The starting design is a 126-residue nanobody for which the modelling finds no convincing way to sit on its target, a contact-dependent growth inhibition system immunity protein from Kitasatospora herbaricolor. Every structure and binding change here is a computational prediction, not a laboratory observation.

Target sequence: MMEYLAASYFHQDYRLESDSPIGNLGRFLENEGAAAGQELLSEIQVILSCDMSESEIREIWIETYRSAYNPGVDGITNRKWMECMAAFLASHLDGL

Starting design: QVQLVESGGGLVQAGDSLRLSCAASGRISNRYLMAWFRQAPGKEREFVAAILWKGGLTYYADSVRGRFTISKDNAKNTVNLRMNSLKSEDTAIYYCAAFPVERFIYVDTIENSAYWGQGTQVTVSS

Predicted starting complex, target first:
Amino acid sequence: MMEYLAASYFHQDYRLESDSPIGNLGRFLENEGAAAGQELLSEIQVILSCDMSESEIREIWIETYRSAYNPGVDGITNRKWMECMAAFLASHLDGL
Amino acid sequence: QVQLVESGGGLVQAGDSLRLSCAASGRISNRYLMAWFRQAPGKEREFVAAILWKGGLTYYADSVRGRFTISKDNAKNTVNLRMNSLKSEDTAIYYCAAFPVERFIYVDTIENSAYWGQGTQVTVSS
Repeated sequence: MMEYLAASYFHQDYRLESDSPIGNLGRFLENEGAAAGQELLSEIQVILSCDMSESEIREIWIETYRSAYNPGVDGITNRKWMECMAAFLASHLDGL
Repeated sequence: QVQLVESGGGLVQAGDSLRLSCAASGRISNRYLMAWFRQAPGKEREFVAAILWKGGLTYYADSVRGRFTISKDNAKNTVNLRMNSLKSEDTAIYYCAAFPVERFIYVDTIENSAYWGQGTQVTVSS
């Protein structure tokens, strides 16, 4: 699911789709639905539960999934970005 | 409107533990983080820890991870910060805050988008 998120919502023109990166995640949840949101949240929680370095998390988000959004432009780490996404998804998945 | 009141600050020795509490008046949205921030003399306010009100997922600044524990009590409408292995660098005014999860990405500039408590002083002597 995270590969699809990166390719479809964080492509090189992602700034035209929302005012913030969390706004792009909000569009993903609205368009793809709660089941896709829960799958994505589960994937993020696996990443956060692993003892990964910042460079390993960056490699997943930037290099493996080829996201055009670099969290560093907002002054945050890739770990912090994963945490922000997890908090947003967990708060908005009321249908669990 | 939510009002936040901190308690539990004080003077302690390095290596000691301390527990802060934050009482919220009014209902906290399931889409909010409850958080602790701190401001040391001559420094900017910095994020310490947060807890998602729905479900209780927790987040920590790197400087406190493994030493501090944030928790909540839904019945008392409170958030707690247990601070273990305190260091002189932990000396600060600690603020309770509440903000929408969408603002977590901007946590370093959150001030106008959050509800704030008045703060409680924590002093760690060496």

Residues are numbered sequentially along each chain, not by an antibody scheme.

## Step 1: R31H

True or false: R31H, in the binder's CDR1 loop, strengthens predicted binding.

Result: True, predicted binding improves. The nanobody now takes up a defined position, with its His31 against His92 on a target helix. A compact ring may fit there better than a long, charged arginine, though there are no reliable earlier contacts to compare. This becomes the best design so far.

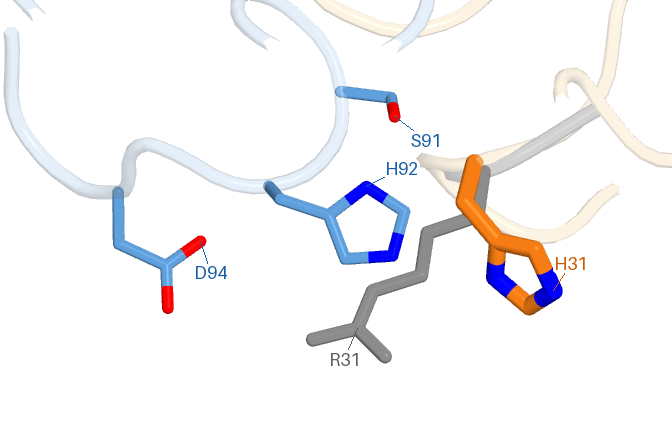
R31H near target Ser91, His92 and Asp94, with the old side chain gray, the new one orange and target residues blue. Here and below, any dashes link polar atoms that lie close in one sampled model; only those that persist from model to model count as bonds in the text.

## Step 2: Y59L/V101I

Does Y59L/V101I, in CDR2 and CDR3 respectively, reduce predicted binding?

Result: Yes, it is predicted to fall sharply. Beforehand, binder Tyr59 lies against target Glu83 and Ala87 and hydrogen-bonds to the Ala87 backbone, while binder Val101 touches target Ala87, Phe88 and Ser91. The variant cannot be placed reliably. The lost ring, the extra bulk at 101 or both could be responsible, and neither substitution is kept.

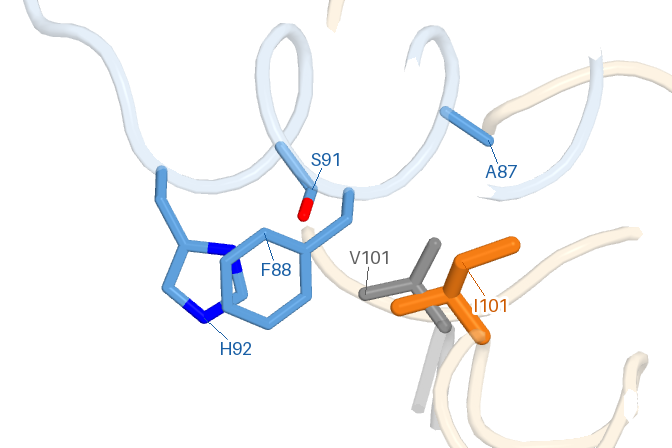
V101I beside target Ala87, Phe88, Ser91 and His92.

## Step 3: E102S

Would swapping the best design so far for the E102S variant improve our hit?

Result: No, a large predicted setback. Glu102 in CDR3 rests against target Ile22 and Phe88, and with serine no clear binding arrangement emerges. Although charged at its tip, glutamate has a carbon stem that can cover hydrophobic neighbours. Serine may be too small to do so.

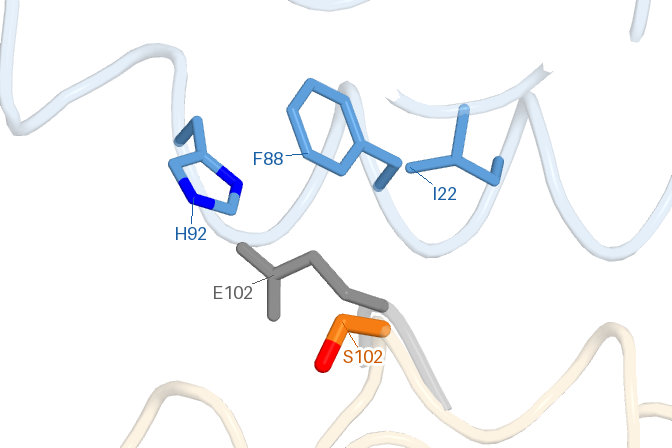
E102S with target Ile22, Phe88 and His92.

## Step 4: E102D

Would the E102D variant be expected to bind less well than the best design so far?

Result: No, it is predicted to bind about as well. Binder Asp102 keeps the contacts with target Ile22 and Phe88. Aspartate is one carbon shorter but still acidic, which suggests that the carboxylate matters and that length is not the whole story. With no clear gain, Glu102 stays.

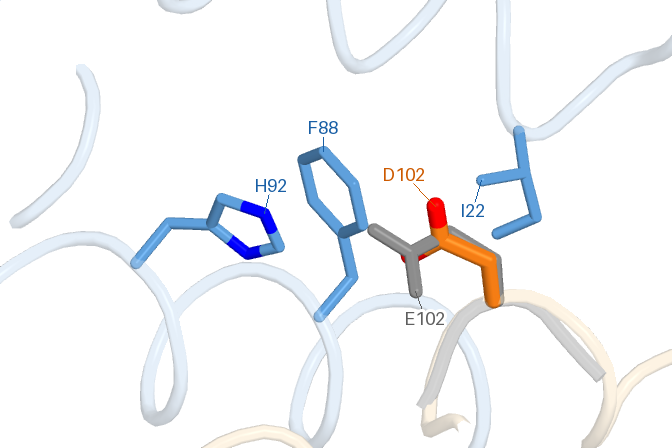
E102D with target Ile22, Phe88 and His92.

## Step 5: L52G

True or false: L52G, in CDR2, strengthens predicted binding.

Result: False; computed binding is essentially unchanged. Binder Leu52 touches target Ala90 and Ser91, whereas glycine, lacking a side chain, makes no lasting contact. The leucine's contacts therefore seem to contribute little, but removing them brings no benefit, so Leu52 remains.

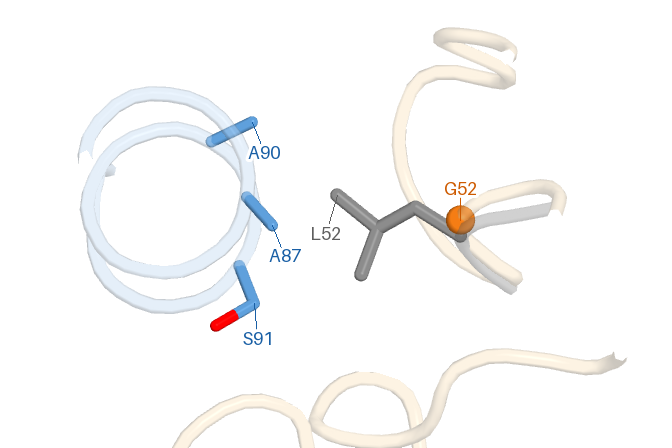
L52G near target Ala87, Ala90 and Ser91.

## Step 6: L52F/E102D

Does L52F/E102D reduce predicted binding?

Result: Yes, the predicted loss is large. The complex becomes uncertain, leaving no dependable counterpart to binder Leu52 on target Ala90 and Ser91, or binder Glu102 on target Ile22 and Phe88. Since E102D alone is tolerated, suspicion falls on the phenylalanine, which may crowd the helix, although the combination could also be responsible. The pair is dropped.

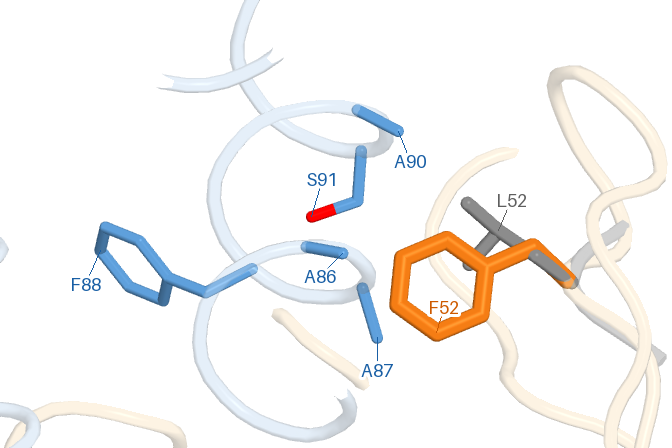
L52F laid onto the earlier design's pose, with target Ala86, Ala87, Phe88, Ala90 and Ser91.

## Step 7: Y59N

Would trading the best design so far for the Y59N variant improve our hit?

Result: No, a major computed setback. Binder Tyr59 covers target Glu83 and Ala87, but with asparagine the nanobody finds no settled position. Asparagine can form hydrogen bonds too, so what is missing is probably the ring's reach and broad surface.

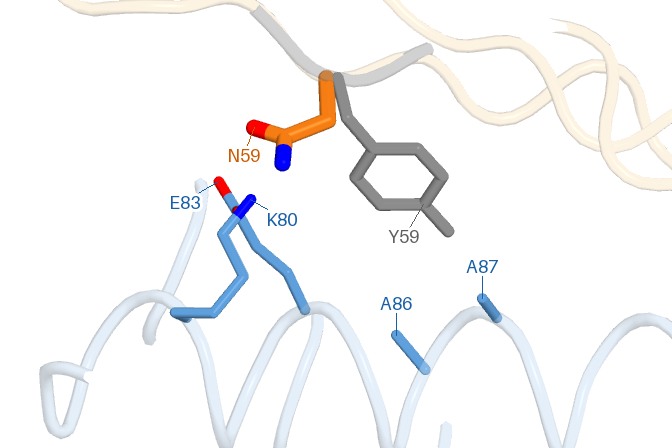
Y59N laid onto the earlier design's pose, with target Lys80, Glu83, Ala86 and Ala87.

## Step 8: Y59E

Would the Y59E variant be expected to bind less well than the best design so far?

Result: Yes, much less well in the prediction. The tyrosine's contacts with target Glu83 and Ala87 again give way to an ill-defined complex. Besides removing the ring, this substitution would put a negative charge near Glu83, which may repel it. Binder Tyr59 stays.

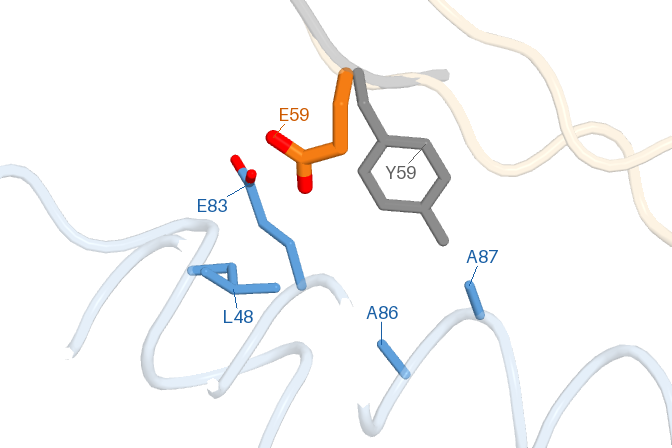
Y59E laid onto the earlier design's pose, with target Leu48, Glu83, Ala86 and Ala87.

## Step 9: E102A

True or false: E102A strengthens predicted binding.

Result: False; predicted binding gets far weaker. Glutamate reaches target Ile22 and Phe88, while the alanine variant has no trustworthy placement. A lone methyl group apparently cannot replace the larger acidic side chain, even beside hydrophobic partners.

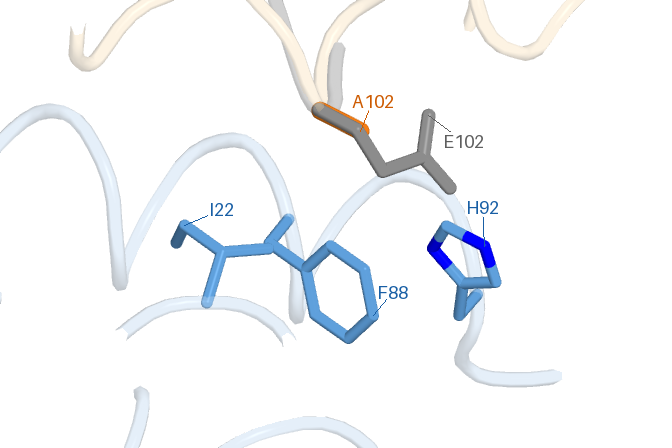
E102A with target Ile22, Phe88 and His92.

## Step 10: S113E

Does S113E, in CDR3, reduce predicted binding?

Result: No, predicted binding increases. Neither serine nor glutamate at this position stays in touch with the target, so direct contacts do not explain the gain. An effect on loop shape or overall charge is possible. S113E joins R31H in the best design so far.

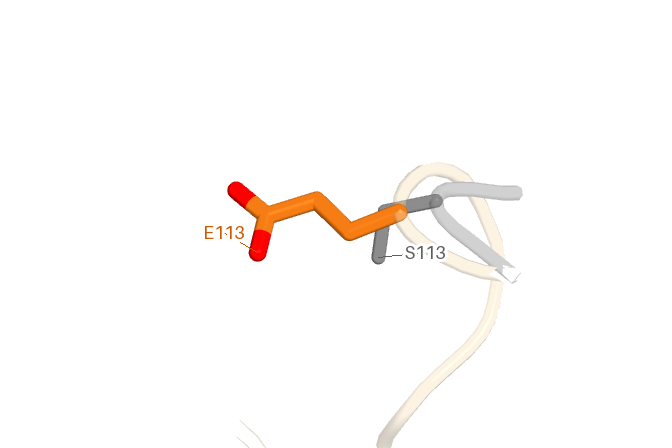
S113E, with no target residue close enough to be drawn.

## Step 11: F104Y

Would replacing the best design so far with the F104Y variant improve our hit?

Result: No, a severe predicted setback. Phe104 in CDR3 nestles against Lys80, Glu83 and Cys84 on a target helix, and with tyrosine no reliable complex is found. The only addition is a hydroxyl, so the site may lack either room or a hydrogen-bonding partner for it.

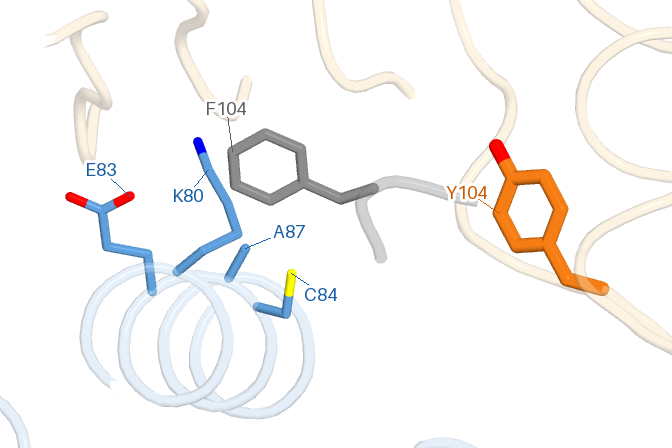
F104Y laid onto the earlier design's pose, with target Lys80, Glu83, Cys84 and Ala87.

## Step 12: L52I

Would the L52I variant be expected to bind less well than the best design so far?

Result: Yes, it is modelled to bind less well. Binder Leu52 touches target Ala90 and Ser91, while isoleucine touches Ala87 instead. Because glycine is tolerated here, the lost contacts are an unlikely explanation. Isoleucine's bulk close to the backbone may fit awkwardly, and leucine is retained.

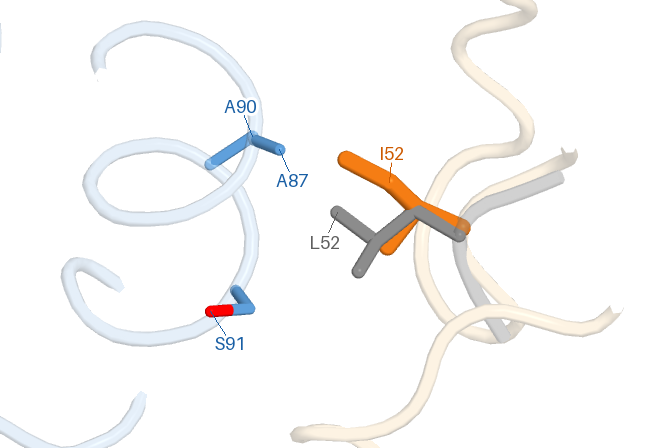
L52I near target Ala87, Ala90 and Ser91.

## Step 13: E102I

True or false: E102I strengthens predicted binding.

Result: False; computed binding is much weaker. In the best design so far, Glu102 lies against target Ile22 and Phe88 and now also hydrogen-bonds to target His92. With isoleucine, the binder's position is unresolved. This side chain offers hydrophobic surface but no charge or hydrogen bond, which supports the idea that the acidic group matters.

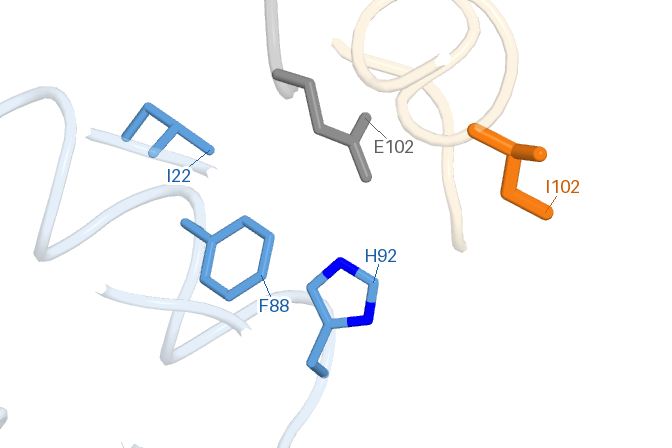
E102I laid onto the earlier design's pose, with target Ile22, Phe88 and His92.

## Step 14: F104L

Does F104L reduce predicted binding?

Result: Yes, predicted binding drops steeply. Binder Phe104 fits against target Lys80, Glu83 and Cys84, whereas the leucine variant has no convincing fit. Hydrophobicity alone appears insufficient. Together with F104Y, this suggests a need for a flat ring without a polar tip, and Phe104 stays.

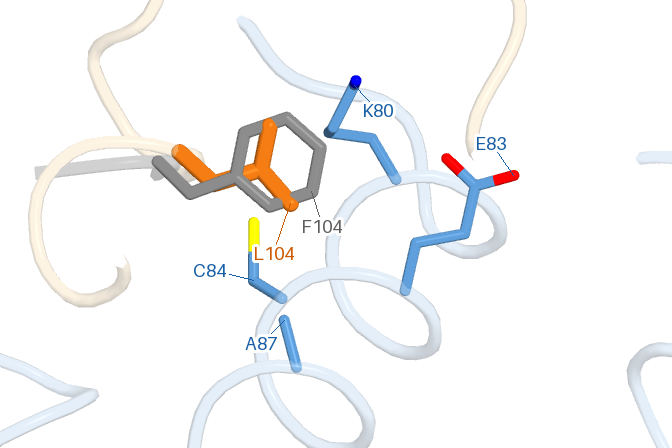
F104L with target Lys80, Glu83, Cys84 and Ala87.

## Step 15: N30D/Y59F

Would swapping the best design so far for the N30D/Y59F variant improve our hit?

Result: Yes, a large predicted improvement. In CDR1, Asp30 only grazes target Ser91, as Asn30 does. Binder Phe59 keeps the ring against target Glu83 and Ala87 but gives up the hydrogen bond to the Ala87 backbone. Elsewhere, binder Leu57 gains contact with target Ala86, and binder Glu102 loses its hydrogen bond to target His92.

Neither hydrogen bond seems essential. Removing the hydroxyl may let CDR2 settle more comfortably against the helix, or the new charge at 30 may help. No variant separates the two substitutions, and both are carried forward.

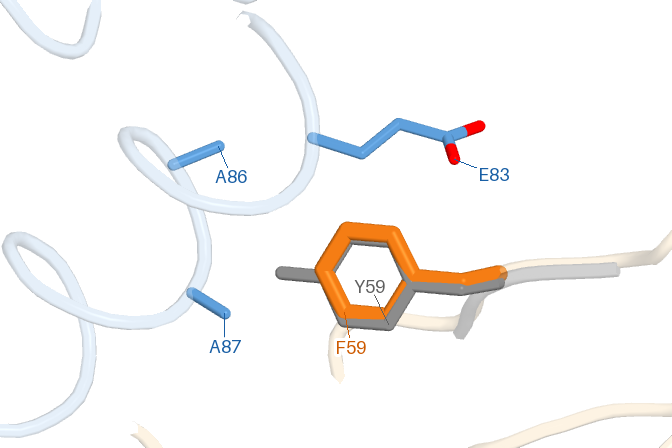
Y59F beside target Glu83, Ala86 and Ala87.

## Step 16: L52T/L57Y

Would the CDR2 variant L52T/L57Y be expected to bind less well than the best design so far?

Result: No, it is predicted to bind about as well. Binder position 52 trades target Ala90 and Ser91 for Ala87. Position 57 trades target Ala86 for Leu41, Gln45 and Ala90, with a hydrogen bond to Gln45. Binder Phe59 and Val101 pick up target Ala86 and Ser91 respectively, and binder Glu102 regains its bond to target His92, but binder Lys54 loses its bond to the target's Ser91 backbone. Gains and losses may cancel, and the pair is not adopted.

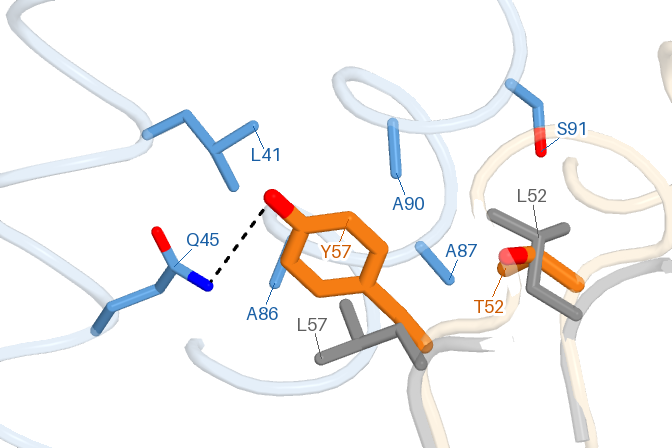
L52T/L57Y with target Leu41, Gln45, Ala86, Ala87, Ala90 and Ser91.

## The final design

The best design overall comes from step 15 and carries N30D/R31H/Y59F/S113E. It is predicted to bind far better than the starting design, with a confidently modelled interface.

Final design: QVQLVESGGGLVQAGDSLRLSCAASGRISDHYLMAWFRQAPGKEREFVAAILWKGGLTFYADSVRGRFTISKDNAKNTVNLRMNSLKSEDTAIYYCAAFPVERFIYVDTIENEAYWGQGTQVTVSS

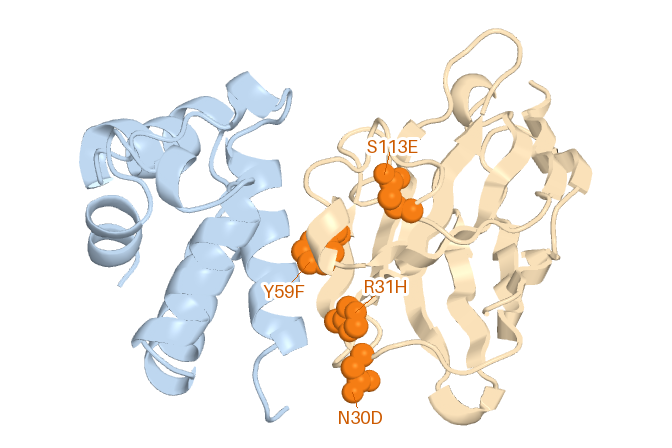
The whole final complex, with the target pale blue, the binder pale orange and side chains that differ from the start as orange spheres.

## What this target wants

The predictions favor a binder that lays CDR2 and CDR3 along the target's helical surface from Lys80 to His92. They favor phenylalanine at binder position 104, over both tyrosine and leucine, and an acidic residue at 102, over serine, alanine or isoleucine. At 59 they favor an aromatic ring over asparagine or glutamate, with the best outcome for phenylalanine paired with Asp30. His31 and Glu113 each help, the latter without a steady contact.

Other binder residues complete the modelled interface, though none is tested alone. Val101 meets target Ala87 and Phe88, Leu57 meets target Ala86, and Ile105 sits in a hydrophobic patch of target Pro21, Ile22, Ile76, Trp81 and Cys84. Lys54 hydrogen-bonds to the target backbone at Ser91 and Leu93. Framework Arg65 forms a salt bridge with target Glu83, despite lying near the like charge of target Arg79.

Binder position 52 tolerates glycine, or threonine alongside Tyr57, but isoleucine and probably phenylalanine are best avoided there. Overall, the predictions favor well-fitted rings at 59 and 104 and an acid at 102 over simply adding contacts or hydrogen bonds.